# Mutating a nanobody against RlpA

The target was the endolytic peptidoglycan transglycosylase RlpA, from Pseudomonadota.

Target sequence: MIVRAITVACVAFWLASAKGDAAGSCQRGVASFYGRWHHGKRTASGAPFDMNASTAASIRLPLGTMVLVTNLANGRSEVVRINDRGPYVRGRIIDLSQGTARRLGFEQAGLATVTVCVIRKAAAER

Starting nanobody, numbered sequentially along the chain: QVQLVESGGGLVQAGGSLRLSCAASGSISNILMTGWYRQAPGKQRELVAAIINDGRIYYADSVKGRFTLSRDNAKNTVYLQMNSLKPEDTAVYYCNVIRGGQYWGQGTQVTVSS

Here is the predicted structure of the unmutated complex.
Amino acid sequence: MIVRAITVACVAFWLASAKGDAAGSCQRGVASFYGRWHHGKRTASGAPFDMNASTAASIRLPLGTMVLVTNLANGRSEVVRINDRGPYVRGRIIDLSQGTARRLGFEQAGLATVTVCVIRKAAAER
Amino acid sequence: QVQLVESGGGLVQAGGSLRLSCAASGSISNILMTGWYRQAPGKQRELVAAIINDGRIYYADSVKGRFTLSRDNAKNTVYLQMNSLKPEDTAVYYCNVIRGGQYWGQGTQVTVSS
């Protein structure tokens, strides 16, 4: 009986070395914001929250990650730094500073469908 | 779909200059960001400079004052003028475009010798 073990289906073990998810990843989802009542309180990064700065909270992204956030309704974009944790609400992928939400044009609406694209990994794994 | 072609890389002595070009073609309406990344051997790809759709330009701290990003909308081309080059600027430089997703060029080698 002839046994041919010629074809190896698992040709592409793109193992560990392809950790390039930082610069290549984009996620679509719902954004909200937080502002005045949190202003000056400590973020997960340890820095005080500044509602006017270009910053955001994320569950998944490391603190210090830089992302491009785009409001899909109007095409406006903002570069923000992840400096906090949350939101802990199903279906919501990011909470922006109130100033960022204003500049993206959804402060009055309260929510927006956005894309979040990693443009720079955190400098230190914190 | 977006195609990106980089050019202008090469070998240069420290203190010298190079100008990189990134020409975009294909489905290039609604580009949100165009930028340059670089990757040195054994290091992670890092953002060098980017221009977002409202014209704001972002530079990495390591290149501020030495590198200048500019855009020619008529040619759908972004330029990176690199002055005062240092050996630590040696890397493969990649053009990047964000339009719904991210698109990458093939890369152009920049080598700065002492």

Every structure and outcome here reflects a computer's prediction of the interface, and none was measured in a lab.

## Isoleucine 52 to serine

Once isoleucine 52 in CDR2 became serine, the binder was predicted to grip the target far more loosely than the starting design did. Ile52 had only grazed the target's Leu68, Ser77 and Val79, yet without it no reliable pose emerged. Such light contacts do not explain so large a loss.

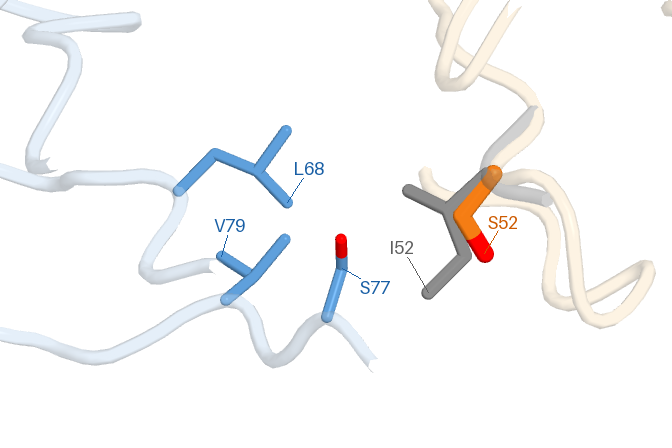
Isoleucine 52 to serine on the earlier pose, with the old side chain in gray, the new one in orange and the target's Leu68, Ser77 and Val79 in blue. In every panel, a dashed line is a polar contact in that particular model; some don't hold up in repeat predictions, and the text doesn't count them.

## Arginine 56 to serine, glutamine 102 to phenylalanine

With these mutations in CDR2 and CDR3, predicted binding weakened sharply. Arg56 had formed a salt bridge with the target's Glu78 and a hydrogen bond to the Ser77 backbone, while Gln102 had bonded to the backbone of the target's Val118. Both polar anchors were replaced together, and the variant found no convincing placement.

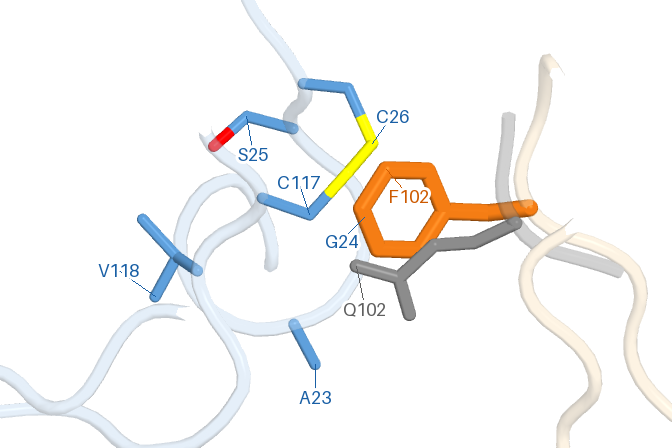
Glutamine 102 to phenylalanine on the earlier pose, near the target's Gly24, Cys26, Cys117 and Val118.

## Arginine 56 to serine, isoleucine 98 to valine, glutamine 102 to phenylalanine

As far as predicted binding went, this trio was highly detrimental. It repeated the previous pair and shortened CDR3's Ile98, which had rested against the target's Leu68 and Cys117. The pose was again uncertain, and since the pair had already done badly, little could be learned about valine.

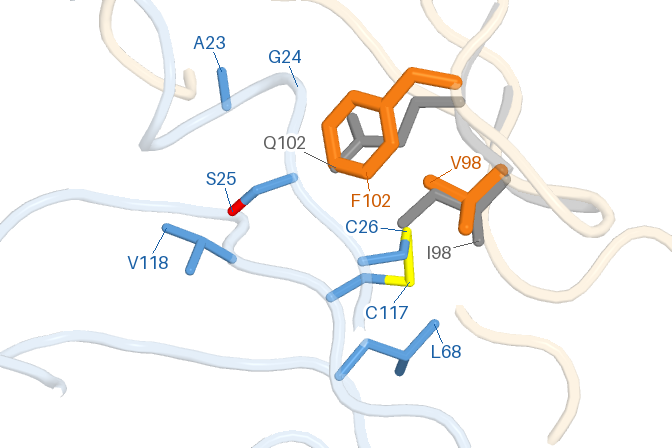
Glutamine 102 to phenylalanine and isoleucine 98 to valine on the earlier pose, with the target's Cys26, Leu68, Cys117 and Val118.

## Arginine 56 to serine

Once arginine 56 alone became serine, the binder was expected to hold the target much more loosely than the starting design, still the running best. No dependable pose remained. Serine is short and uncharged, which suggests that this version of CDR2 relied on arginine's reach to the target's Ser77 and Glu78.

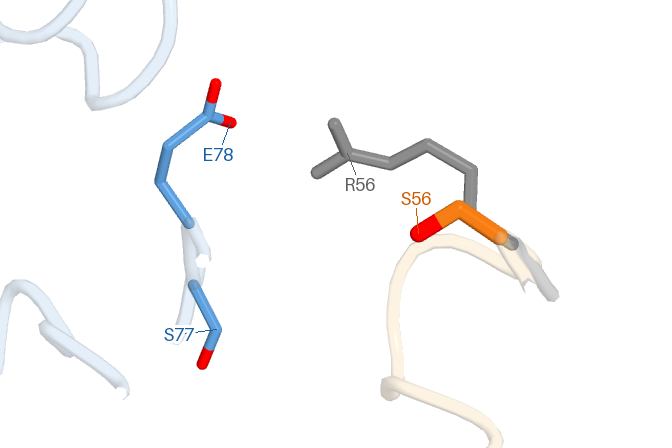
Arginine 56 to serine on the earlier pose, beside the target's Ser77 and Glu78.

## Glycine 100 to serine, glycine 101 to glutamine, glutamine 102 to phenylalanine

With these neighboring CDR3 mutations, predicted binding improved. Phe102 traded glutamine's hydrogen bond to the target's Val118 for packing against Gly24, Ser25, Cys26, Cys117 and Ile119, a largely nonpolar patch suited to an aromatic ring. Ser100 newly brushed the target's Cys26, and Gln101 touched it as lightly as glycine had. The binder's framework residue Gln44 also gained a hydrogen bond and packing with the target's Lys121.

Replacing glycines may have stiffened the loop as well, so no single mutation could take the credit. All three were carried forward in the new running best.

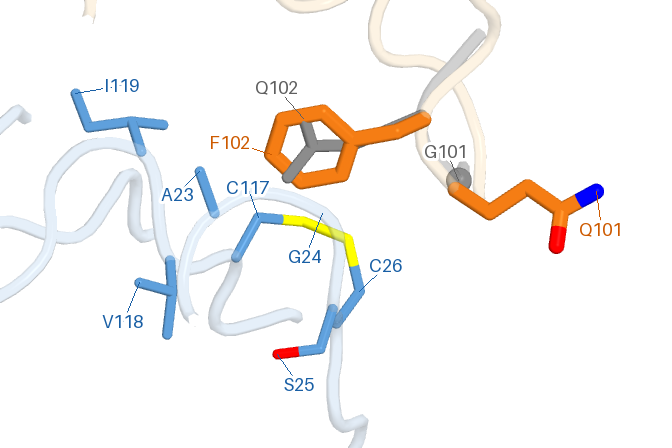
Glutamine 102 to phenylalanine and glycine 101 to glutamine, with the target's Gly24, Ser25, Cys26, Cys117 and Ile119.

## Asparagine 53 to alanine

For predicted binding, changing asparagine 53 in CDR2 to alanine was very harmful. Asn53 had hydrogen-bonded to the backbone of the target's Gly75, which alanine's methyl group cannot do. The variant had no trustworthy pose, hinting that this bond helped position the loop.

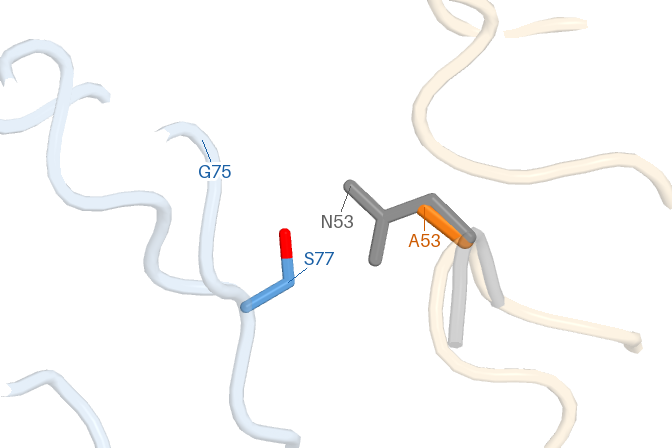
Asparagine 53 to alanine on the earlier pose, beside the target's Gly75 and Ser77.

## Asparagine 53 to isoleucine

Once asparagine 53 became isoleucine, the modelled grip was far looser than that of the running best. Ile53 made no lasting contact, the bond to the target's Gly75 was gone, and the binder shifted. Nonpolar bulk was apparently no substitute for an amide.

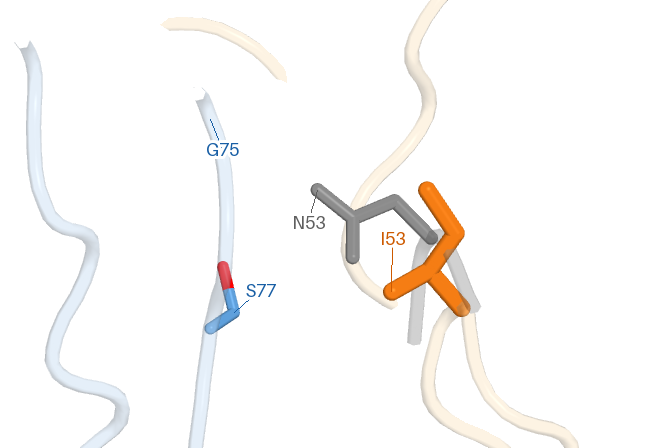
Asparagine 53 to isoleucine, with the target's Gly75 and Ser77.

## Asparagine 53 to serine, isoleucine 98 to leucine

With this pair, computed binding weakened. Leu98 lay against the target's Cys117 just as isoleucine had, but Ser53 lost the Gly75 bond and found no steady partner. Serine may be too short to stand in for asparagine, although the leucine could also have contributed.

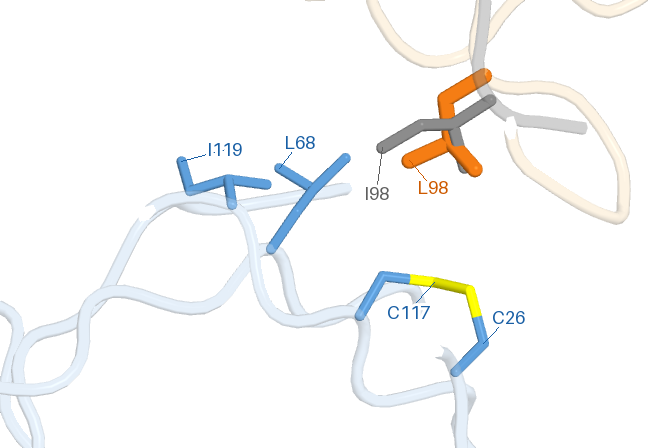
Isoleucine 98 to leucine, among the target's Cys26, Leu68, Cys117 and Ile119.

## Isoleucine 52 to leucine, arginine 56 to proline, phenylalanine 102 to leucine

As far as predicted binding went, these mutations were severely detrimental, leaving no credible pose. Leu52 reshaped a lightly touching side chain, Pro56 could not supply arginine's bonds to the target's Ser77 and Glu78, and Leu102 removed the ring from the patch around Cys26 and Cys117. Any of them might have been responsible.

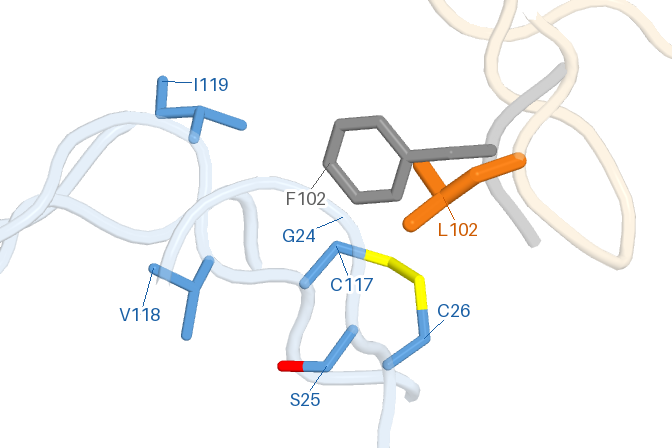
Phenylalanine 102 to leucine on the earlier pose, near the target's Gly24, Cys26, Cys117 and Ile119.

## Arginine 56 to leucine, tyrosine 58 to tryptophan

Once both CDR2 mutations were made, the binder was predicted to grip far more loosely than the running best. Leucine could not pair with the target's Glu78, and tryptophan put a larger ring where Tyr58 had leaned on Val79. With no reliable pose, lost charge and possible crowding could not be told apart.

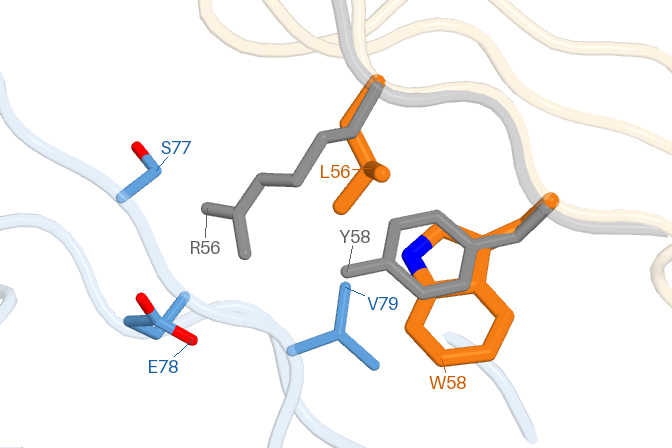
Tyrosine 58 to tryptophan and arginine 56 to leucine on the earlier pose, with the target's Ser77, Glu78 and Val79.

## Isoleucine 52 to serine, aspartate 54 to threonine

With these two CDR2 mutations, predicted binding improved, and the variant became the running best. Both positions had previously only skimmed the target. Now Ser52 hydrogen-bonded to the backbone of the target's Ser77 and packed against Glu78. Thr54 bonded to that backbone through both its main chain and its side chain, and also to Glu78.

In CDR1, Leu32 gained packing and a backbone bond with the target's Ser77, and Met33 reached Leu68. The binder lost Arg56's salt bridge and Gln44's contacts with Lys121.

Small hydroxyl side chains probably let the loop lie close along the target's strand, and removing aspartate may have eased repulsion from Glu78. Ser52 had done badly alone in the starting design, so its value apparently depended on Thr54, the altered CDR3 or both.

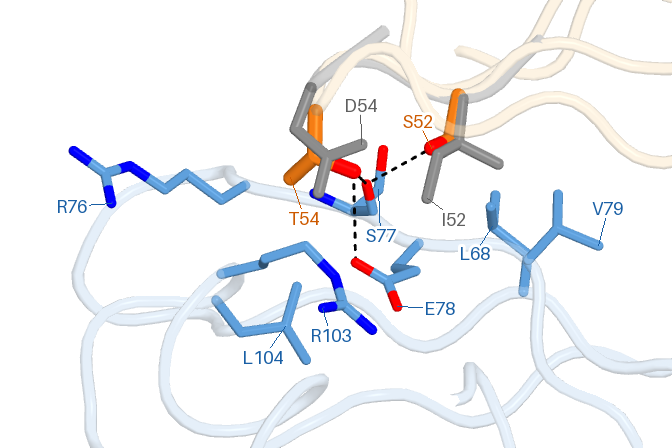
Aspartate 54 to threonine and isoleucine 52 to serine, with the old binder laid onto the new pose beside the target's Arg76, Ser77, Glu78 and Val79.

## Arginine 56 to serine, with threonine at 54

For predicted binding, changing arginine 56 to serine was beneficial this time. Having lost its salt bridge, Arg56 had been bonding to the target's Ser54 and lying against Glu78 and Arg103, uncomfortably near the latter's positive charge. Ser56 kept the Glu78 packing and hydrogen-bonded to the Val79 backbone. The binder's Thr54 gained packing on Arg76 and Ser77, and Tyr58 on Arg120, while Met33 and Tyr58 left Val79.

The mutation that had hurt the starting design probably helped here because the arginine had gone from anchor to source of repulsion. Ser56 joined the running best.

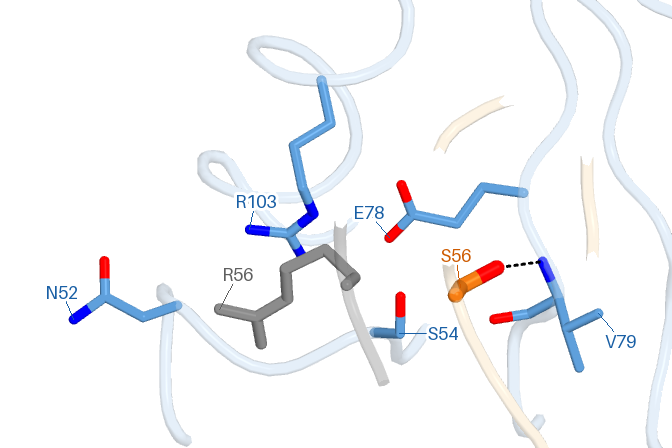
Arginine 56 to serine, with the target's Ser54, Glu78, Val79 and Arg103.

## Serine 56 to leucine, tyrosine 58 to leucine

Once both positions held leucine, the expected grip was much looser than that of the running best. Leu56 packed against the target's Val79 without serine's backbone bond. Leu58 touched Met66 and Ile119 but lacked tyrosine's hydrogen bond and packing with Arg120. The binder moved, and although it picked up contacts elsewhere, Leu32 and Ser52 lost their bonds to the target's Ser77. The new nonpolar contacts seemingly could not replace the polar ones.

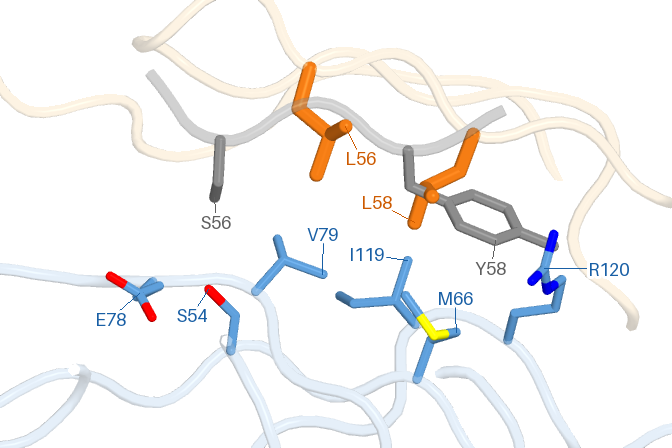
Tyrosine 58 to leucine and serine 56 to leucine, with the target's Met66, Glu78, Val79, Ile119 and Arg120.

## Serine 52 to aspartate, asparagine 53 to glutamine

With this pair, predicted binding fell steeply and no clear pose survived. Ser52 had bonded to the target's Ser77, and Asn53 had by now become central, bonding to Gly75 and Ser77 and packing against Arg76. Aspartate may have been repelled by the target's Glu78, and glutamine's extra carbon may have misplaced the amide.

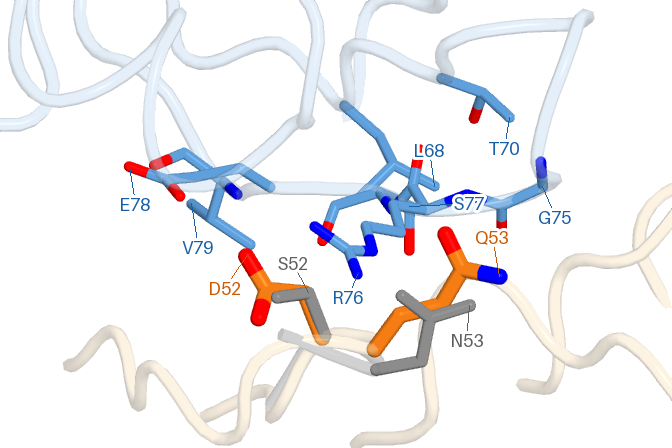
Asparagine 53 to glutamine and serine 52 to aspartate on the earlier pose, along the target's Gly75, Arg76, Ser77 and Glu78.

## Asparagine 53 to serine, serine 56 to valine, isoleucine 98 to tyrosine

As far as computed binding went, this combination was strongly detrimental. Ser53 still bonded to the target's Ser77 but no longer to Gly75. Val56 kept the Glu78 packing without the Val79 bond, and Tyr98 sat on Leu68 as isoleucine had. The pose changed, with Tyr58 gaining Val79 and Thr54 losing some of its hold on Arg76 and Ser77. A thinner CDR2 bonding network was a plausible cause, though the bulky tyrosine could not be excluded.

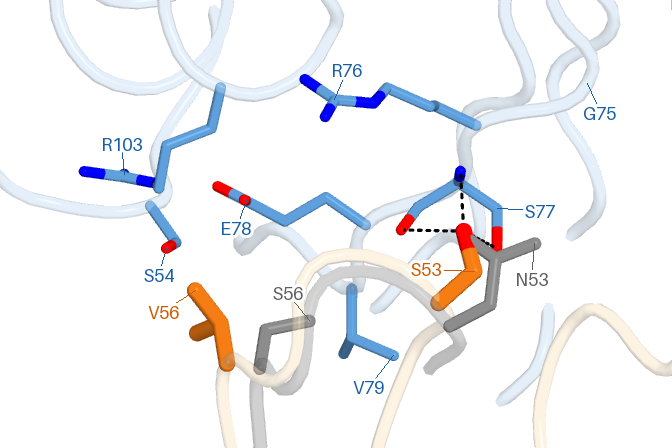
Asparagine 53 to serine and serine 56 to valine, with the target's Gly75, Ser77, Glu78 and Val79.

## Asparagine 53 to glutamate, serine 56 to glutamate

Once both glutamates were in place, the binder was predicted to hold on far more loosely than the running best, and it had no settled pose. Glutamate's side chain cannot donate hydrogen bonds, so it was a poor replacement for residues bonding to the target's backbone at Gly75, Ser77 and Val79. The added negative charge near Glu78 probably hurt too.

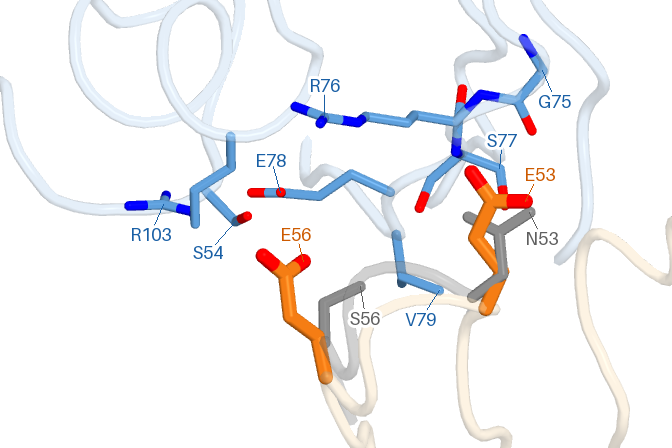
Asparagine 53 to glutamate and serine 56 to glutamate on the earlier pose, with the target's Gly75, Ser77, Glu78 and Val79.

## Serine 52 to threonine

With serine 52 changed to threonine, modelled binding weakened greatly. Thr52 kept serine's contacts and added packing on the target's Ser77, while Ser56 gained a bond to Glu78. However, the binder's Leu32 and Asn53 both lost their backbone bonds to Ser77. One extra methyl group may have been enough to hold these neighbors away from the strand.

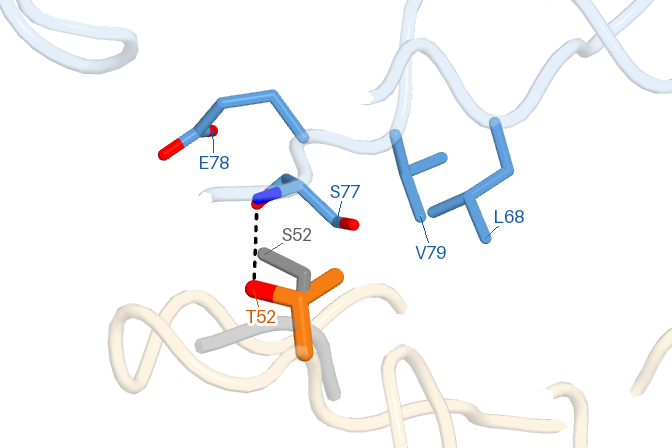
Serine 52 to threonine, beside the target's Leu68, Ser77, Glu78 and Val79.

## Serine 52 to glutamine, tyrosine 58 to phenylalanine, phenylalanine 102 to leucine

For predicted binding, these mutations were very damaging, and no dependable pose was found. Gln52 put a long side chain where serine had fitted against the target's Ser77 and Glu78. Phe58 lacked the hydroxyl for bonding to Arg120, and Leu102 removed the ring from Ala23, Gly24, Cys117 and Ile119. Their separate effects were unknown.

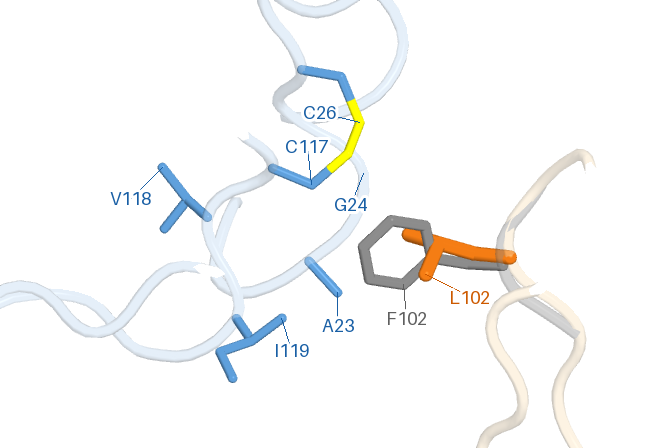
Phenylalanine 102 to leucine on the earlier pose, near the target's Ala23, Gly24, Cys117 and Ile119.

## Methionine 33 to phenylalanine, serine 56 to tyrosine

Once these CDR1 and CDR2 mutations were made, the predicted grip was far looser than that of the running best. Phe33 met the target's Leu68 and Ile119 as methionine had, while Tyr56 packed against Val79 and gave up serine's backbone bond. The binder shifted, pulling Leu32 off the target's Ser77 and moving Phe102 from Ile119 toward Cys26. One or both rings may have been too bulky.

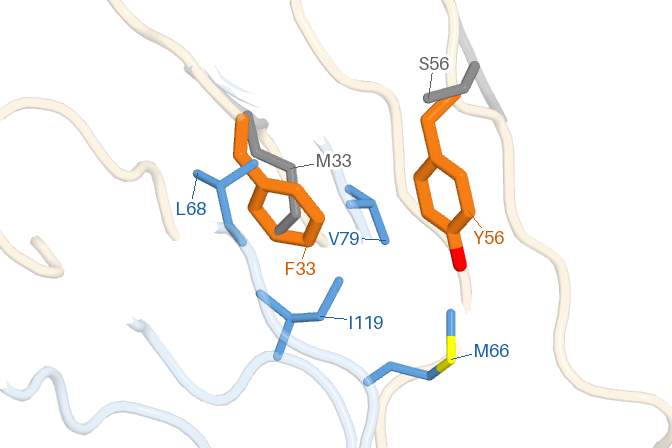
Serine 56 to tyrosine and methionine 33 to phenylalanine, with the old binder laid onto the new pose near the target's Met66, Leu68, Val79 and Ile119.

## The best design and what RlpA wants

The best design carried Ser52, Thr54 and Ser56 in CDR2 and Ser100, Gln101 and Phe102 in CDR3. It was predicted to bind far better than the starting nanobody, with a confidently modelled interface.

Its sequence: QVQLVESGGGLVQAGGSLRLSCAASGSISNILMTGWYRQAPGKQRELVAAISNTGSIYYADSVKGRFTLSRDNAKNTVYLQMNSLKPEDTAVYYCNVIRSQFYWGQGTQVTVSS

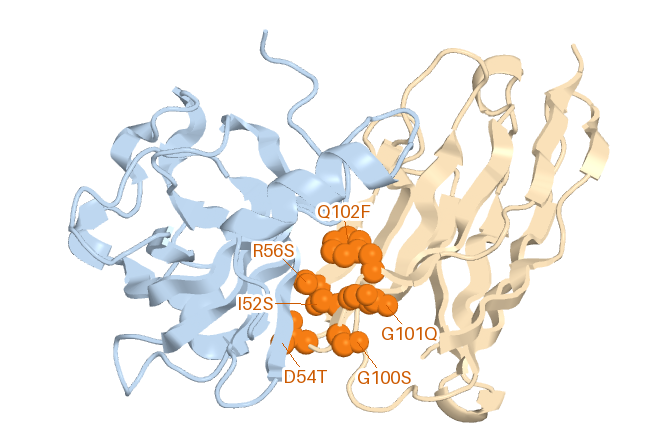
The whole final complex, with the target in pale blue, the binder in pale orange and the side chains that differ from the start as orange spheres.

The predictions favored small, neutral, polar side chains along the target's strand from Gly75 to Val79. The binder's Ser52, Asn53, Thr54 and Ser56 all hydrogen-bonded to that strand's backbone, joined by the main chain of Leu32. Every variant that replaced Asn53 fared worse, and in the finished loop even threonine seemed too large at 52.

The other side of the interface favored nonpolar and aromatic residues. The binder's Met33 and Ile98 covered the target's Leu68, while Phe102 lay across Ala23, Gly24, Cys117 and Ile119. Tyr58 packed against Met66 and bonded to Arg120. The framework contributed too, with Tyr37 bonding to the target's Ile119 backbone, Leu47 resting on Ile119 and Arg120, and Trp104 on Ala23.

The predictions argued against extra bulk at binder positions 52 and 56, acidic residues near the target's Glu78, and losing the rings at 58 or 102, though much of that evidence came from combined mutations. Charge at 56 depended on context: arginine was favored while it paired with Glu78, and serine once that bridge was gone and the target's Arg103 lay close by.